Edits to a nanobody against an Imm51 family immunity protein

A tyrosine on a β-strand, followed closely by acidic residues in a helix, distinguishes this site on an Imm51 family immunity protein from Actinomycetes. The sequence used may be just one domain of the protein. All structures and effects on binding described here are computed, and should be read as plausible estimates rather than measurements.

Target: MVDQNALAPFVLIEQETAPGTFELVLYDGDMEEVEDTFHALNAEGHGHGWEGLAQSVVKAQMPEISNHLHFTSEAGTFVVTSNALSALQRLATVLHAAFHRRTLLHELIRNADPDLLPR

Starting nanobody: QVQLQESGGGLVQAGGSLRLSCAVSGSISRIHAMDWYRQAPGKQRELVASLNSRGRTYYADSVKGRFTITRDNAKNTVYLQMNSLKPEDTAVYYCHAIVQLPGSTLGARRYWGQGTQVTVSS

Predicted complex (target, then binder):
Amino acid sequence: MVDQNALAPFVLIEQETAPGTFELVLYDGDMEEVEDTFHALNAEGHGHGWEGLAQSVVKAQMPEISNHLHFTSEAGTFVVTSNALSALQRLATVLHAAFHRRTLLHELIRNADPDLLPR
Amino acid sequence: QVQLQESGGGLVQAGGSLRLSCAVSGSISRIHAMDWYRQAPGKQRELVASLNSRGRTYYADSVKGRFTITRDNAKNTVYLQMNSLKPEDTAVYYCHAIVQLPGSTLGARRYWGQGTQVTVSS
């Protein structure tokens, strides 16, 4: 079903109190590995920065899922919640690829909506 | 059943120190992260410190340099060493963990401790 290793370092969470509601989380300690790519483009590379990037990806590539996503990130964590697992998995696929491929991450940050990801 | 048990809270004068502990018990496959949150009266709960399974840490700016999160892997216990405490640190401190249960094909689960009160008097 869900392979946590295929999403690493992102973690998929199912809410205990609301079955069928899921969260995708990335912690600041992992964001630090790729922070330099954000910094090179004068962008924040922590929880709010990843949120702005994720929102830009949704707007540009999969706008039809936007209404299913709720972002509650802090500086220390990127967090997005959805009751549509497939929507969350589509976003996770892109963000996971960006985390592991510096050239893709660089391109996504460079093209991000400046209203969502200030630089 | 997974349970988080906090200890170490209390009353301390400004400038003092406390060490919080949180032990995870129950049947678990993996702990993805262990964190400390705090909530002061009338405020939203905030992430104070985190430690993920890769040993990476995070600290809120308001506590950086004063607080240290560590883990004893043998005991599945996380600690928060709080030094140079200020009245602004007064809050209920909650242990939080993201845990993978044995045999689950679903996502991980969030667990919270009951909270422990920290009061810093001026």

Residues are numbered sequentially along each chain, not by an antibody scheme. At the start, the nanobody's CDR1 and CDR2 gather around target Y27 and the nearby acids, while CDR3 runs along the target strand from V11 to E14. Each step makes one edit to the parent, the best design so far, and is compared with it.

A33S, in CDR1, is predicted to be deleterious. Serine rests against target Y27 as alanine does, but binder D35 stops packing on that ring. The added hydroxyl may crowd a tight spot. The parent keeps alanine.

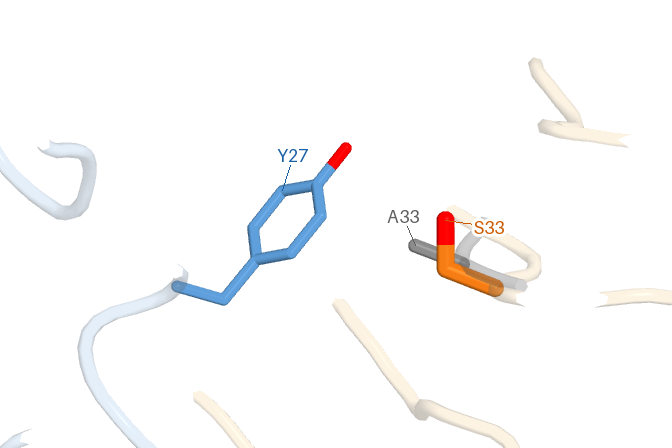
A33S beside target Y27, with the old side chain gray, the new one orange and the target blue. In every panel, a dashed line is a polar contact in that particular model; the text counts only contacts that most of the models share.

With A108G, in CDR3, computed binding goes down sharply. The alanine's backbone hydrogen-bonds to the backbone of target L12 and E14, whereas the glycine variant cannot be placed on the target with confidence. Glycine could form the same bonds, so its flexibility probably undermines the strand-like shape they require. The edit is dropped.

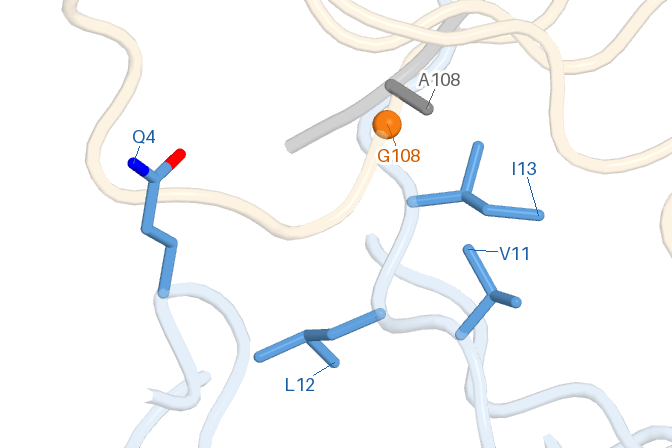
A108G with target Q4, V11, L12 and I13.

G107L, one position earlier, is predicted to be beneficial. Glycine only grazes the target, but leucine lies against target L12, E14 and F22. Binder L106 also gains contact with L12, while binder Q100 loses its hydrogen bond to target Q4. Covering this largely nonpolar patch likely outweighs that loss, and the variant becomes the parent.

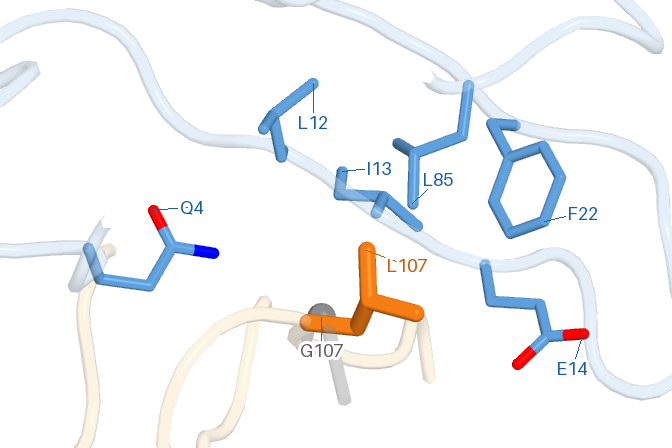
G107L with target Q4, L12, I13, E14, F22 and L85.

The CDR1 edit A33G is computed to be favorable. Position 33 all but loses contact with target Y27, yet binder N52 now meets the ring, and framework L47 gains a backbone hydrogen bond to target E74 and contact with T77. Binder R54 no longer packs against target D30. Removing the methyl group may let the surrounding surface settle closer. The edit is carried forward.

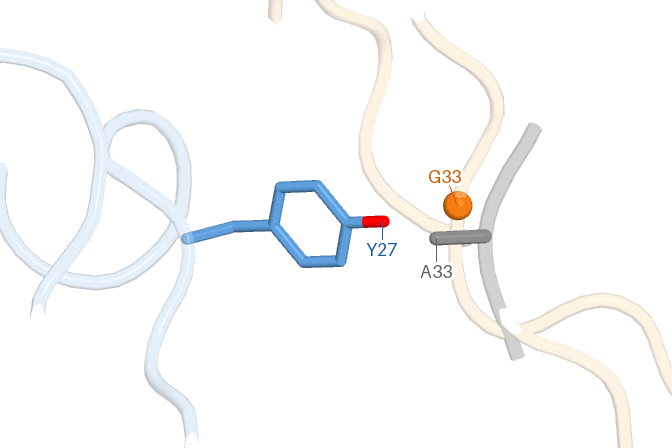
A33G beside target Y27.

For R54L, in CDR2, the predicted effect is negative. Arginine forms a salt bridge with target E33, while leucine finds no lasting contact and cannot complement an acid. A new hydrogen bond from binder R56 to the backbone of target G29 apparently does not compensate, and arginine stays.

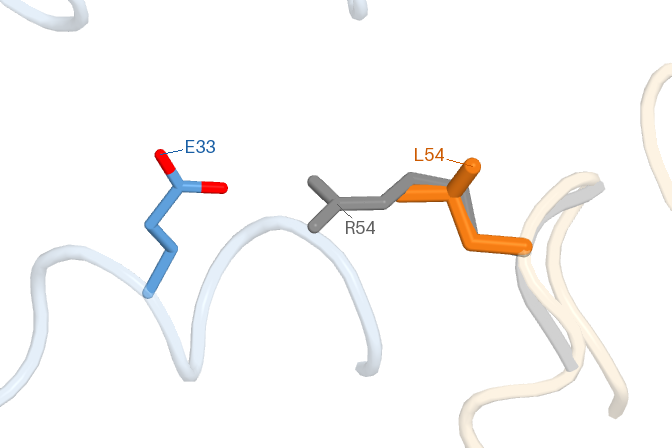
R54L near target E33.

The G33P variant is predicted to bind much worse. Proline restores the contact with target Y27 that glycine hardly makes, but binder D35 loses both its hydrogen bond and its packing there, and binder L47 loses its bond to target E74. Alanine, serine and proline together suggest that any side chain here hinders the fit of its neighbors. Glycine is retained.

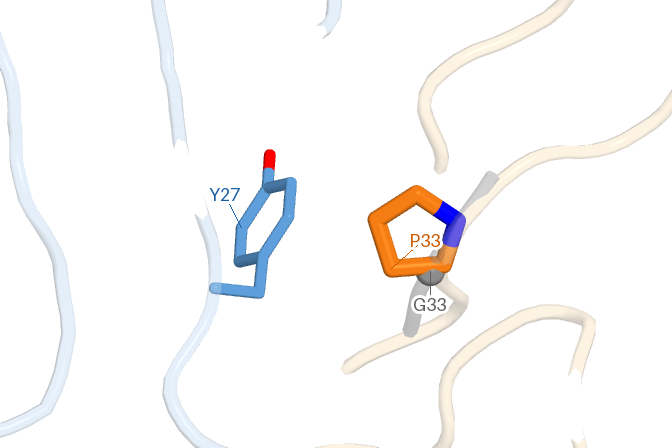
G33P beside target Y27.

S50D, in CDR2, is computed to be strongly unfavorable. Both residues touch target Y27, but with aspartate, binder L47 loses its contacts with target E74, G76 and T77. A larger, charged group is probably hard to bury beside the ring, especially near an acidic surface. The parent is unchanged.

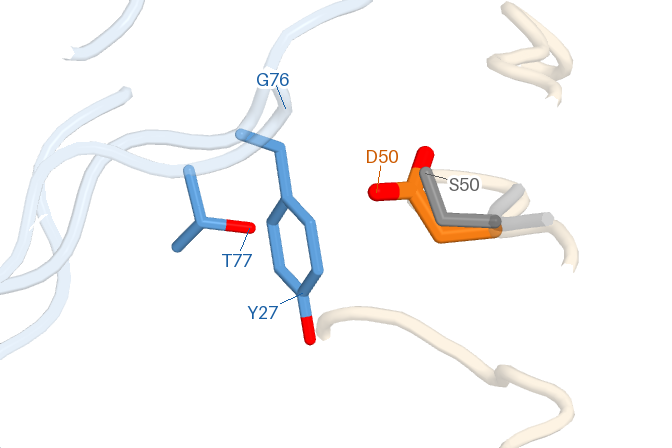
S50D with target Y27, G76 and T77.

T105I, in CDR3, is predicted to be neutral. Either residue makes a backbone-to-backbone hydrogen bond with target Q4. Isoleucine adds contact with target D3, and binder R110 packs against target E23, without evident gain. The backbone seems to matter more than the side chain here, and threonine remains.

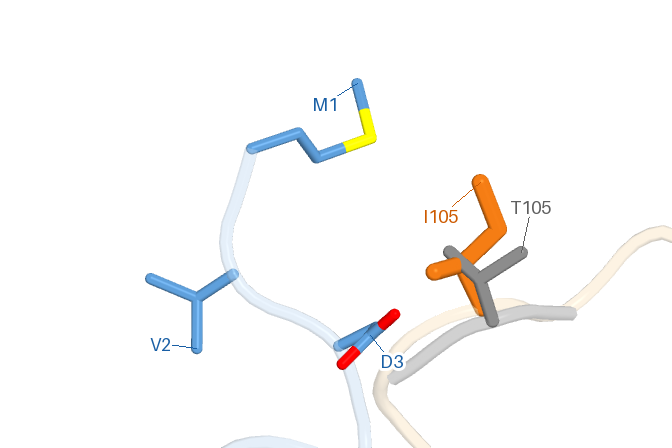
T105I with target M1, V2 and D3.

Computed binding goes up with Y111K, at the end of CDR3. Tyrosine simply lies against target E16, whereas lysine keeps that contact and adds a salt bridge. Binder R109 and R110 also gain packing on target E16 and E23, respectively. A positive charge plausibly suits this acidic edge, and the lysine variant becomes the parent.

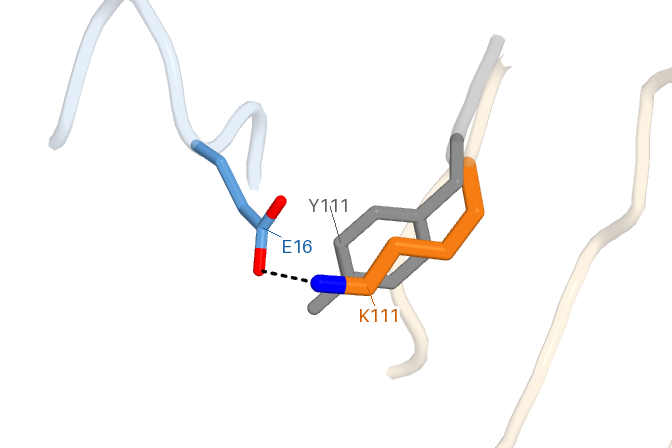
Y111K beside target E16.

Y58R, in CDR2, has a negative predicted effect. Tyrosine covers target D28, A75 and G76; arginine forms a salt bridge with D28 but gives up the other two. Binder L47, S50 and N52 also lose packing on target G76, Y27 and G29, respectively. The flat ring seems worth more than an added charge pair, and it is kept.

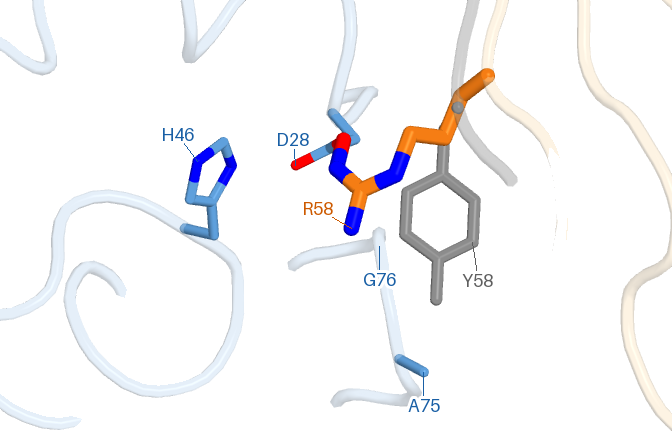
Y58R with target D28, H46, A75 and G76.

L106V, in CDR3, leaves computed binding about the same. Valine preserves the backbone hydrogen bond to target Q4 but lacks leucine's contacts with target D3 and L12, which suggests that these contribute little. The edit is not adopted.

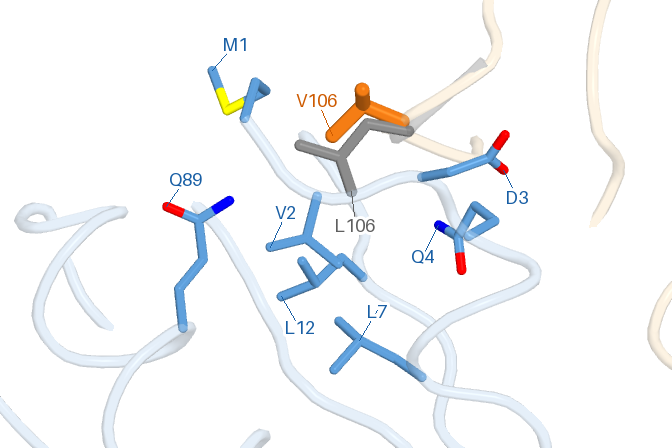
L106V with target M1, V2, D3, Q4, L7, L12 and Q89.

The CDR2 edit N52G is predicted to be highly deleterious. Asparagine sits against target Y27 and G29 and hydrogen-bonds to D30, while glycine keeps no stable contact. The short amide appears well matched to a spot that needs both packing and a polar partner, and the parent retains it.

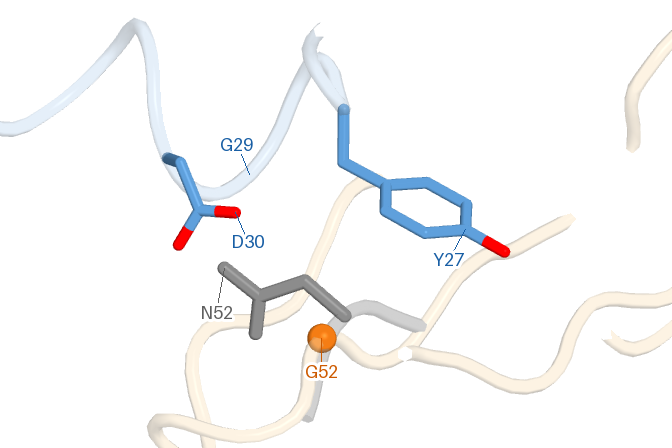
N52G with target Y27, G29 and D30.

D35N, at the end of CDR1, sends computed binding steeply down. Asparagine still packs and hydrogen-bonds with target Y27, and the only contact lost is between binder N52 and target G29. The contacts do not explain so large a drop, although a carboxylate may be the better acceptor for the tyrosine hydroxyl. Aspartate stays.

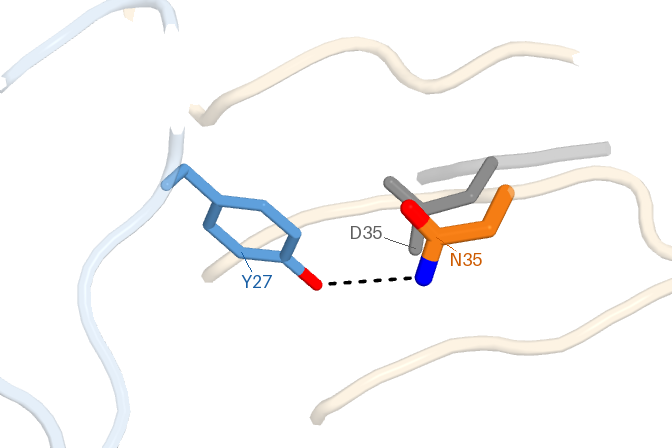
D35N beside target Y27.

L107V, in CDR3, is predicted to bind about as well as the parent. Valine covers target L12, E14 and F22 as leucine does and also touches I13, while binder R54 gains a salt bridge with target D30. Either aliphatic side chain seems adequate for this patch, so leucine remains.

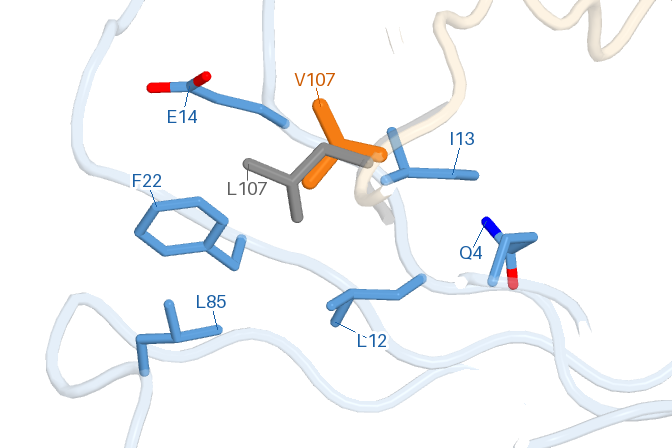
L107V with target Q4, L12, I13, E14, F22 and L85.

H32Y, in CDR1, has essentially no predicted effect. Both rings rest on target Q4 and V11, and binder L106 trades contact with target L12 for M1. The two rings appear interchangeable, and histidine is kept.

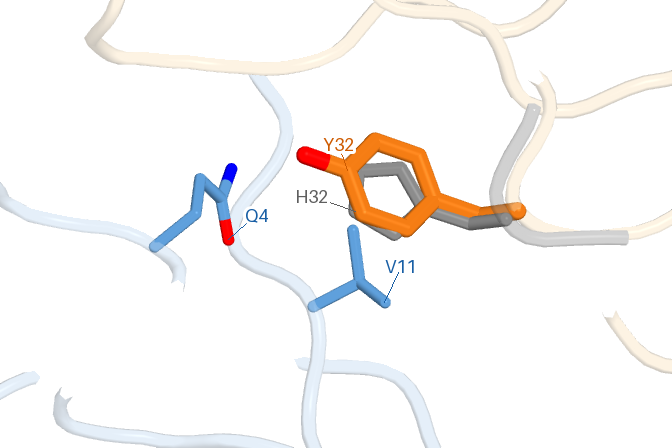
H32Y with target Q4 and V11.

L106I, in CDR3, is computed to be neutral. Isoleucine touches target V2 instead of D3 and L12, while the backbone bond to target Q4 persists. As with valine, side-chain shape seems secondary here, and the parent stands.

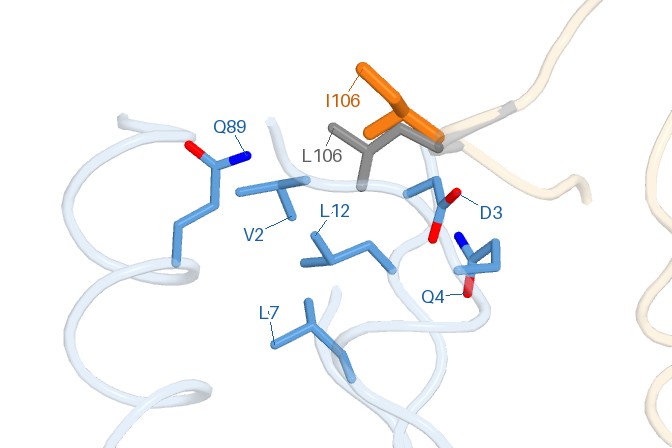
L106I with target V2, D3, Q4, L7, L12 and Q89.

The best design overall combines G107L, A33G and Y111K. It is predicted to bind far better than the starting nanobody, and its interface is modelled with confidence.

Final nanobody: QVQLQESGGGLVQAGGSLRLSCAVSGSISRIHGMDWYRQAPGKQRELVASLNSRGRTYYADSVKGRFTITRDNAKNTVYLQMNSLKPEDTAVYYCHAIVQLPGSTLLARRKWGQGTQVTVSS

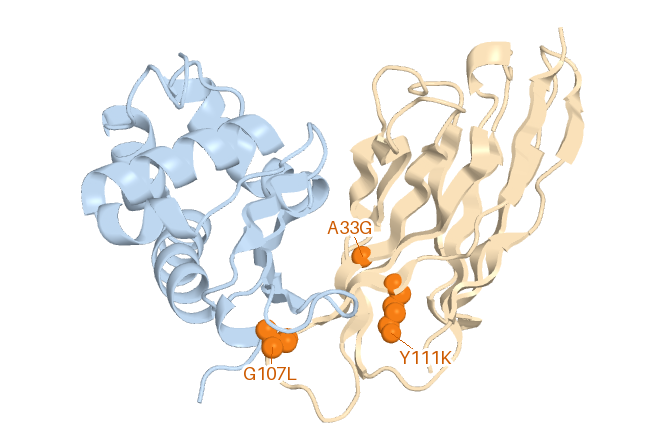
The final complex, with the target pale blue, the binder pale orange and side chains that differ from the start as orange spheres.

The predictions favor a close fit around target Y27. On the binder, this means aspartate at 35 to hydrogen-bond with the tyrosine, a small uncharged serine at 50, asparagine at 52 to reach target D30, and glycine at 33 to leave room. Tyrosine at binder 58 is preferred to arginine against target D28, A75 and G76.

Along the target strand around L12, the predictions favor backbone pairing through alanine at binder 108, with leucine or valine at 107 covering target L12 and F22. Binder 105 and 106 hold target Q4 through their backbones and tolerate the aliphatic replacements tried, and binder 32 accepts histidine or tyrosine. Positive side chains are favored at binder 54 and 111, facing target E33 and E16.

The changes to avoid, on these predictions, are glycine at binder 52, 107 or 108, added bulk at 33, an acid at 50, an amide at 35, loss of the charge at 54, and a salt bridge gained at the expense of packing at 58.